# Editing a minibinder against dihydrofolate reductase

A lone tryptophan marks this site on gammaproteobacterial dihydrofolate reductase, sitting in a loop beside a histidine, with leucines and lysines close by. The binder is an 84-residue miniprotein. All structures and outcomes here come from computation, not from experiment.

Target: MRIAMIAAMANNRVIGKNNQMPWHLPADLKHFKKVTLGKPVIMGRKTYQSIGKALPGRRNIVISRQSGALSTDADWVQSIEQAFALVKHEDEVMVIGGAEIYRQVLPLADTLYITDIDLSVEGDAFFPDYSKAANWLEVASESHPPDPQNPHSYHFRTLNRE

Starting binder: DDDDLKVYHVEGYVEDEDGNEYKAEFLMTAMNMGANPNDIDRYIVPYIAKVFDEDGNEVKEKLMKAIKEKQEEIKEEVKEEAMQ

Predicted complex (target, then binder):
Amino acid sequence: MRIAMIAAMANNRVIGKNNQMPWHLPADLKHFKKVTLGKPVIMGRKTYQSIGKALPGRRNIVISRQSGALSTDADWVQSIEQAFALVKHEDEVMVIGGAEIYRQVLPLADTLYITDIDLSVEGDAFFPDYSKAANWLEVASESHPPDPQNPHSYHFRTLNRE
Amino acid sequence: DDDDLKVYHVEGYVEDEDGNEYKAEFLMTAMNMGANPNDIDRYIVPYIAKVFDEDGNEVKEKLMKAIKEKQEEIKEEVKEEAMQ
């Protein structure tokens, strides 16, 4: 089982402010769908609440320290270890946030799907400093200039743990 | 079989705790997040709203609760329109 994390971030690894994305980048939504569709997605409770419902076409696993499920459209577990136990037979599993879940998974992650957004913005949530956690090999990179719908340049990067 | 992606620009008002109204601009993206292109369900992604005082200056911090509440109302309205 390959453990992957997917995140979009502005400069200095900003991933959010006030539980919102501090950018508008529809191209990243298309990319997120393309990478995650057909694979299990693992998320924290706050990320599930922000999404509002399970993402279609994917098994949704939500980690919450509270007992009991909030909904029937996702699998509710109490730890990252319980989440991985549910999907241990899958080829690749996708961790989609938030910041605390990324921090817990990073030591175990085999692959990072990173969108680097060329934007300096204030944030209160951050992706962990992955460069200090391991050596990463960039195996794919796709760079895009701004366009009318996407007002920042952005880079889709795939990093594998060496 | 693209994702049927639409961007919605919505103008509205938010209210502070004292009942003062502020003009606000909301930006949302509606998209088919599933594999079935005939699925009419849409996923709505809200972005940080812009809120302005009477002078046209962007008002930031003290309205965040009101902004989030209004975004949820608008999110439901955009979802219904996107599913037509």
């Amino acid at each position: 089982m390959r453990i992957a994390m997917i995140a979009a971030m502005a400069n200095n690894r900003v991933i959010g402010k006030n539980n919102q994305m501090p950018w508008h980048l529809p191209a990243d939504l298309k990319h997120f769908k393309k990478v995650t569709l057909g694979k299990p997605v693992i998320m924290g409770r706050k990320t599930y609440q922000s999404i509002g419902k399970a993402l279609p076409g994917r098994r949704n696993i939500v980690i919450s320290r509270q007992s009991g499920a909030l909904s029937t459209d996702a699998d509710w577990v109490q730890s990252i270890e319980q989440a991985f136990a549910l999907v241990k037979h899958e080829d690749e599993v996708m961790v989609i946030g938030g910041a605390e879940i990324y921090r817990q998974v990073l030591p175990l992650a085999d692959t990072l799907y990173i969108t680097d957004i060329d934007l300096s913005v204030e944030g209160d949530a951050f992706f962990p400093d992955y460069s200090k956690a391991a050596n990463w090999l960039e195996v794919a990179s796709e760079s895009h200039p701004p366009d009318p719908q996407n007002p920042h340049s952005y880079h889709f990067r795939t990093l594998n743990r060496e | 079989d693209d994702d049927d992606l639409k961007v919605y620009h919505v103008e509205g008002y938010v209210e502070d705790e004292d009942g003062n109204e502020y003009k606000a601009e909301f930006l949302m993206t509606a998209m088919n997040m599933g594999a079935n292109p005939n699925d009419i369900d849409r996923y709505i992604v809200p972005y940080i709203a812009k809120v302005f005082d009477e002078d046209g200056n962007e008002v930031k911090e003290k309205l965040m609760k009101a902004i989030k509440e209004k975004q949820e109302e608008i999110k439901e309205e955009v979802k219904e329109e996107a599913m037509q």

Every edit is to the binder, and each mutant is built on and compared with the current lead, initially the starting design.

## V7I + V45I

What happens when two strand valines become isoleucines? The ranking barely moves, and the lead stays. Binder I7 keeps the target's H24 and reaches its P26 and Q149, while I45 still rests on target L29. The extra carbons fit without evident benefit.

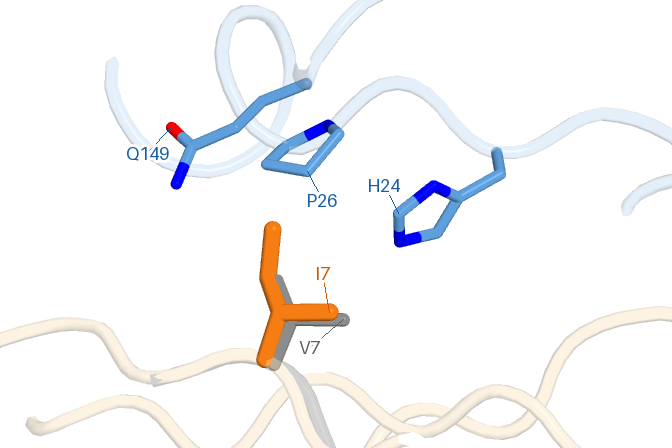
V7I beside target H24, P26 and Q149, with the old side chain gray, the new one orange and target residues blue. Each close-up shows one of several predicted models, with close polar atoms joined by dashes; the discussion ignores those that don't recur across predictions.

## A35R + Y43F

How does A35R in a loop fare with Y43F in strand 3? Predicted affinity is about unchanged, so neither is kept. Arginine lies against target L37 as alanine does, finding no charged partner. The phenylalanine ring adds target K53, A54 and P56 to tyrosine's I51 and L55, yet the broader contact brings no net gain.

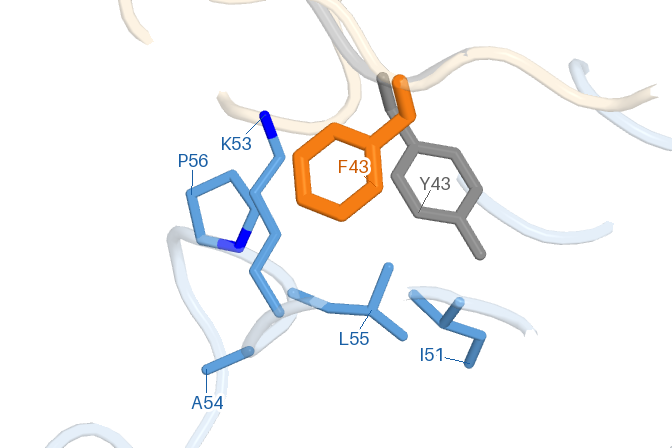
Y43F with target I51, K53, A54, L55 and P56.

## L5I + Y43L

What do loop edit L5I and strand edit Y43L do together? The mutant ranks level with the lead, which stands. Binder I5 retains target K30 but loses P26, and L43 retains target I51 but loses L55. Both remain hydrophobic, which may be enough here.

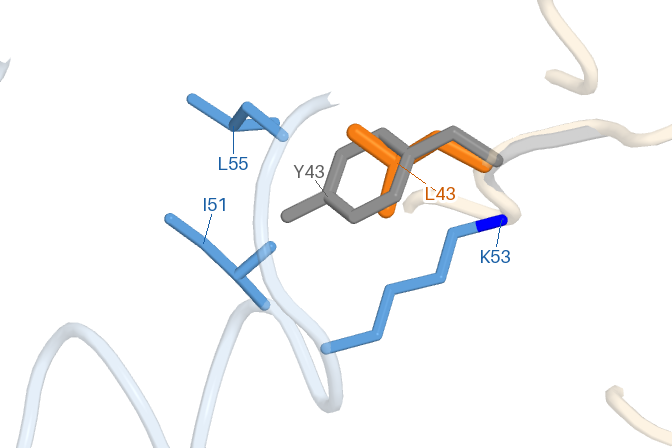
Y43L with target I51, K53 and L55.

## M31W + D41W

What follows from tryptophans at positions 31 and 41? The mutant ranks far lower and is dropped. In the lead, M31 on strand 2 lies across target L29, K30 and K33, and loop residue D41 forms a salt bridge with target K53. The mutant cannot be placed reliably, so crowding and the lost charge are only possible explanations.

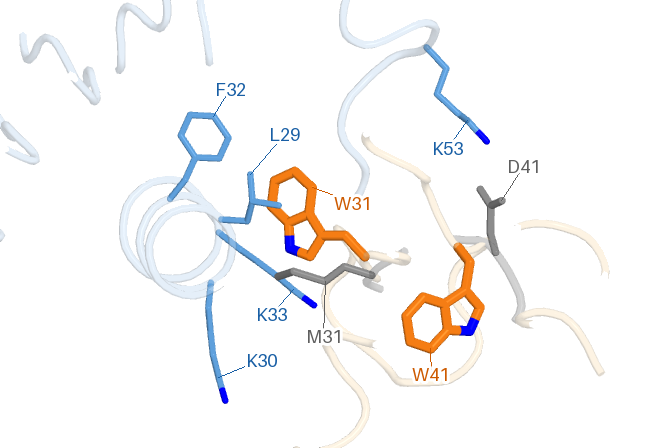
M31W + D41W with target L29, K30, F32, K33 and K53.

## D2Q + M33W

How do the loop edits D2Q + M33W compare? They are predicted to weaken binding and are discarded. Binder W33 keeps methionine's contacts with target F32, L55 and P56 and the backbone hydrogen bond to R58, but trades K33 for L29. Q2 loses a faint contact with target K30. A rigid ring may suit this hydrophobic patch less than flexible methionine, though neither edit is tested alone.

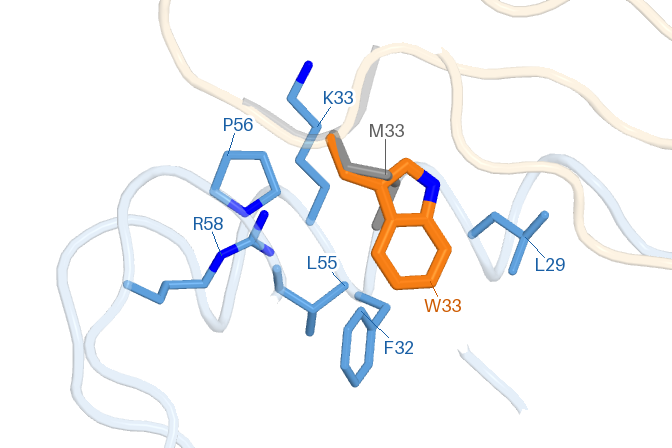
M33W with target L29, F32, K33, L55, P56 and R58.

## M31I + Y47W

What comes of M31I in strand 2 with Y47W in strand 3? The mutant ranks higher and becomes the current lead. Tyrosine covers target W23 and H24; tryptophan's larger ring also reaches M21, L25, P26 and L29. Binder I31 keeps only target L29, and V7 loses target H24. The broader aromatic surface is a plausible source of the gain, but the edits arrive together.

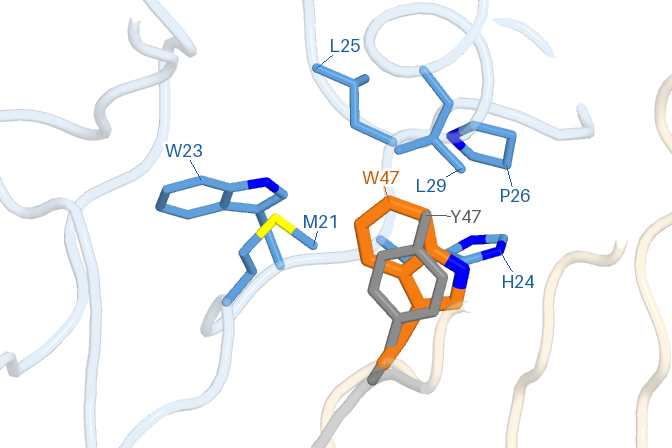
Y47W with target M21, W23, H24, L25, P26 and L29.

## Y43S + M64L

Where does Y43S land alongside loop edit M64L? Roughly even in the prediction, leaving the lead in place. Binder Y43 now spans target I51, K53, A54, L55 and P56 and hydrogen-bonds to the A54 backbone, whereas serine only grazes K53. L64 meets target N18 as methionine does. The contacts do not explain why losing the ring costs so little.

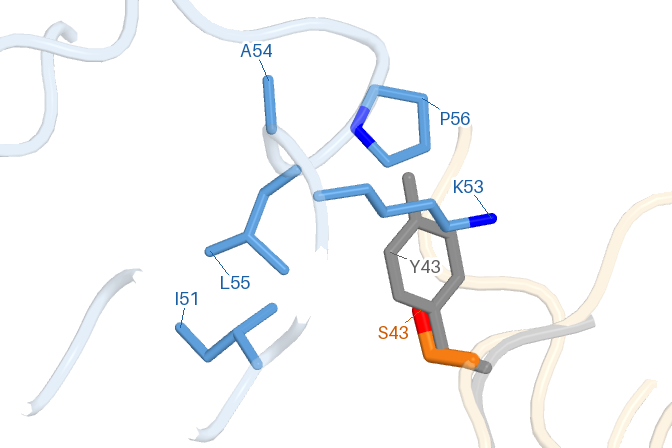
Y43S with target I51, K53, A54, L55 and P56.

## N32S + Y43E

What about N32S in a loop with Y43E? Predicted affinity decreases sharply, and the lead is retained. Binder S32 preserves the backbone hydrogen bond to target K33, but E43 merely brushes target I51 and K53. Since serine is tolerated at 43, losing the ring seems an insufficient explanation. A charge beside hydrophobic residues may be costly, or N32S may contribute.

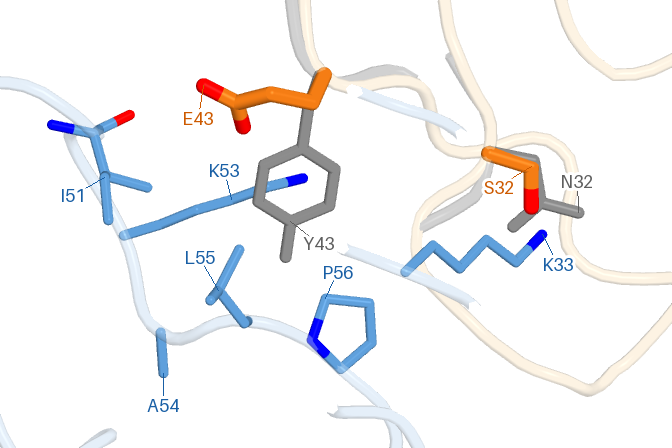
Y43E + N32S with target K33, I51, K53, A54, L55 and P56.

## D2E + R42H

What is the effect of loop edits D2E + R42H? The mutant comes out behind in the prediction and is set aside. Before and after, binder position 2 hardly meets target K30, and position 42 hardly meets target K53. These contacts leave the decline unexplained.

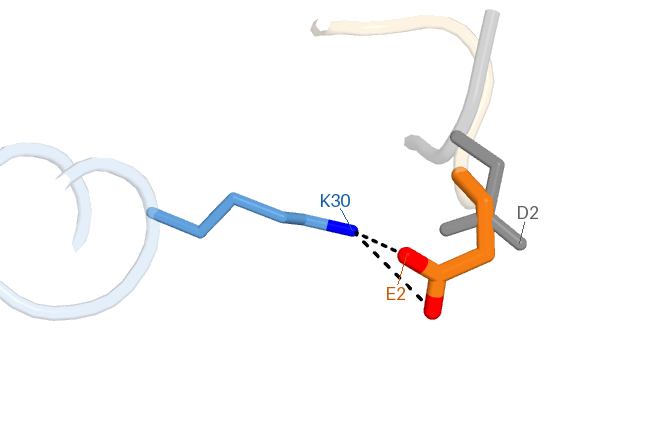
D2E with target K30.

## D1E + D2N

How do D1E + D2N at the amino terminus fare? The ranking holds steady, and so does the lead. Both aspartates only skim target K30, and neither replacement has a lasting contact, suggesting that this tip contributes little directly.

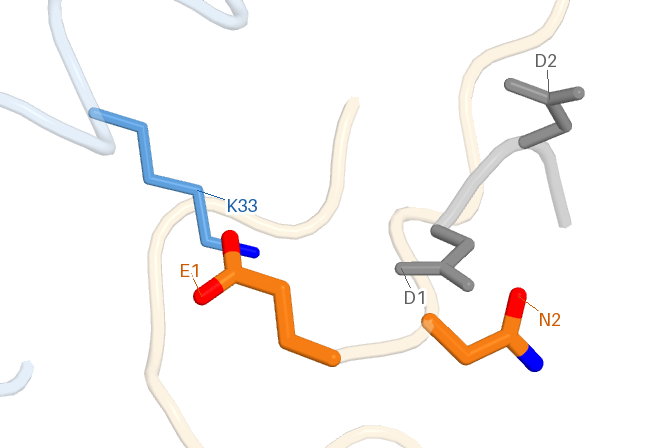
D1E + D2N near target K33, with the old binder laid onto the new pose.

## I48V + K68R

What do I48V in strand 3 and K68R in helix 1 change? Predicted binding stays much the same, and neither is adopted. Binder V48 keeps target P22 and adds W23. R68, like lysine, rests against target N18 and hydrogen-bonds to its backbone. Even a new salt bridge from binder E61 to target K17 yields no net advantage.

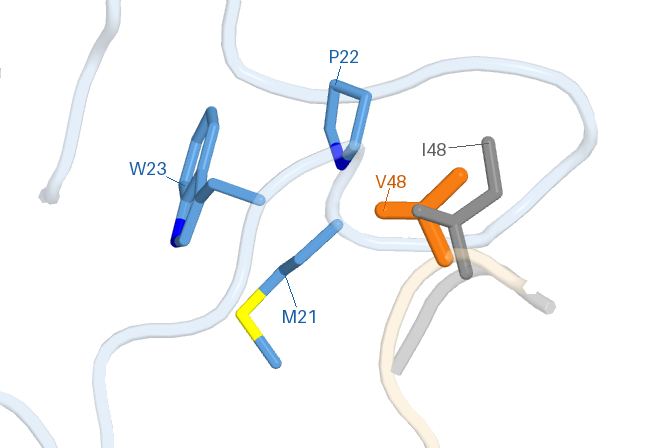
I48V with target M21, P22 and W23.

## I31M + L63P

What happens with I31M in strand 2 and L63P in a loop? Predicted affinity increases greatly, making this the current lead. Restored methionine again reaches target K30 and K33 as well as L29; its long chain seems suited to lying along the lysines' carbon stems. Binder V7 regains target H24 and K65 meets target N18, while D4 loses a salt bridge to target K33.

Neither leucine nor proline at 63 has a steady target contact, although proline could stiffen the loop. The credit cannot be divided between the edits.

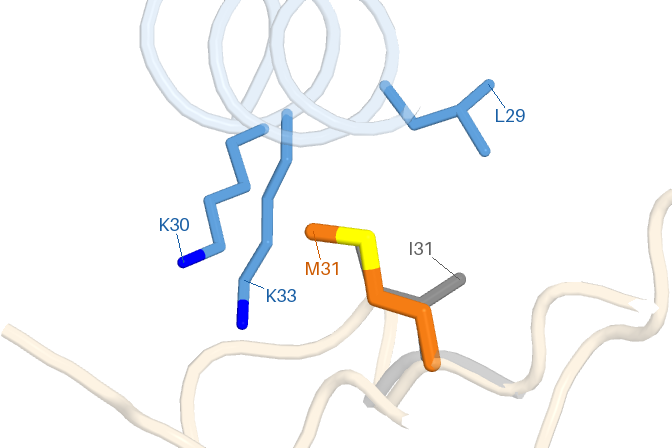
I31M with target L29, K30 and K33.

## A35L + V45W

How does the larger pair A35L + V45W perform? It ranks about the same and is not carried forward. Binder L35 stays on target L37, while W45 adds target I51 to valine's L29. There appears to be room for bulk here, but no clear reward.

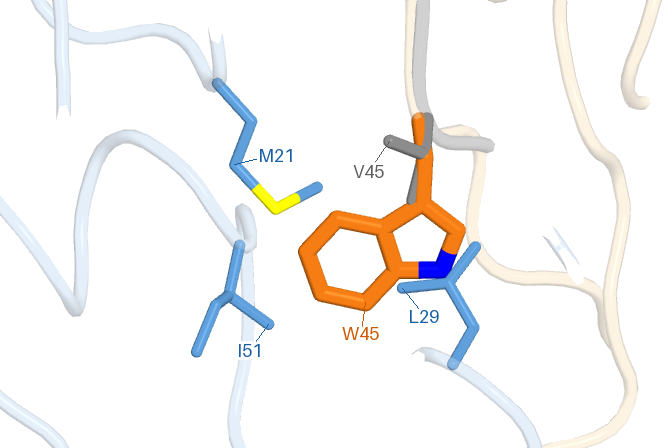
V45W with target M21, L29 and I51.

## P46L + A66S

What results from P46L in strand 3 and A66S in a loop? The mutant falls far behind in the prediction and is dropped. Both positions lose marginal contact with target Q20. Elsewhere, binder A35 leaves target L37, and Y43 loses target K53 and its hydrogen bond to A54, despite some gains at V7 and T29. Proline may help shape strand 3, but A66S could also matter.

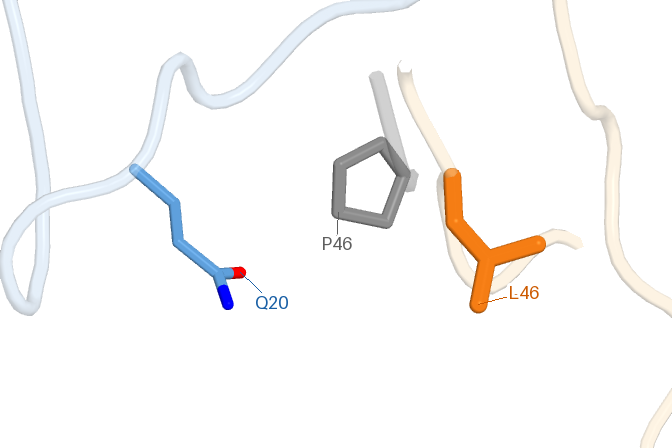
P46L with target Q20.

## L5N + V7T

What if L5 in a loop and V7 in strand 1 become asparagine and threonine? The pair is predicted to weaken binding, so the lead stands. Leucine rests on target P26 and K30, whereas N5 scarcely reaches P26. T7 keeps target H24. Isoleucine is tolerated at each position, suggesting that added polarity at one or both is the cost.

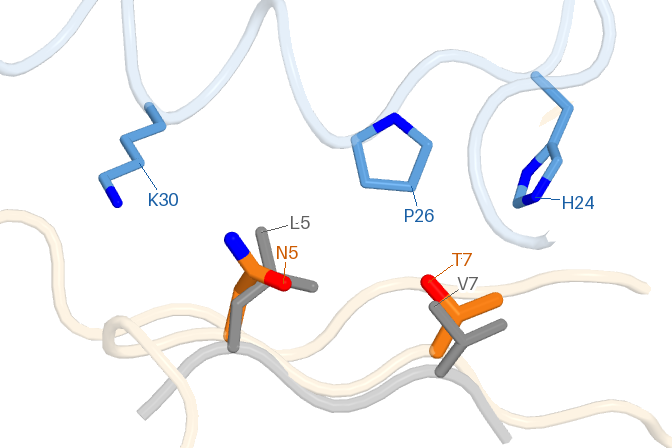
V7T + L5N with target H24, P26 and K30.

## T29V + Y43F

How does removing two strand hydroxyls through T29V + Y43F play out? The mutant ranks lower and is not kept. Binder V29 contacts target L29 as threonine does. F43 covers much the same surface as tyrosine but cannot hydrogen-bond to the target's A54 backbone. Earlier mutants with phenylalanine, leucine or serine at 43 hold level, so T29V or the changed background may be responsible.

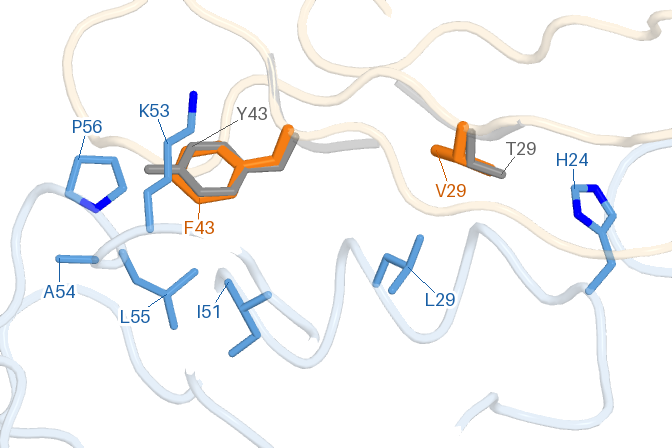
Y43F + T29V with target H24, L29, I51, K53, A54, L55 and P56.

## The final design

The best design comes from the I31M + L63P mutant. With methionine restored, it differs from the start only by Y47W + L63P. It ranks far higher than the start, and its interface is predicted with confidence.

Final binder: DDDDLKVYHVEGYVEDEDGNEYKAEFLMTAMNMGANPNDIDRYIVPWIAKVFDEDGNEVKEKPMKAIKEKQEEIKEEVKEEAMQ

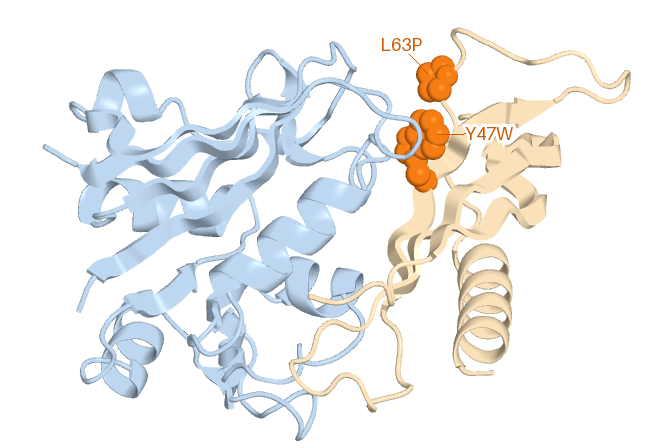
The final complex, with the target pale blue, the binder pale orange and side chains that differ from the start as orange spheres.

## What this target wants

The predictions favor hydrophobic coverage by the binder's strands and nearby loops: tryptophan at 47 against target W23 and H24, methionine at 31 across target L29, K30 and K33, and methionine at 33 on target F32, L55 and P56. Nonpolar residues at 5 and 7 suit the surface around target H24 and P26.

Polar contacts complete the modelled interface. The binder's backbone at 32 to 34 hydrogen-bonds to target K33 and R58, D41 pairs with target K53, and Q71 hydrogen-bonds to target Q20. The predictions also favor designs with prolines at 46 and 63, perhaps for their effect on shape. Positions 35 and 45 accept larger side chains, and 43 accepts several uncharged ones.

The predictions disfavor mutants with tryptophan at 31 and 41 or at 33, glutamate at 43, polar residues at 5 and 7, or leucine at 46. T29V + Y43F and D2E + R42H also rank lower. Because every mutant carries two edits, these cautions apply most firmly to the pairs tested.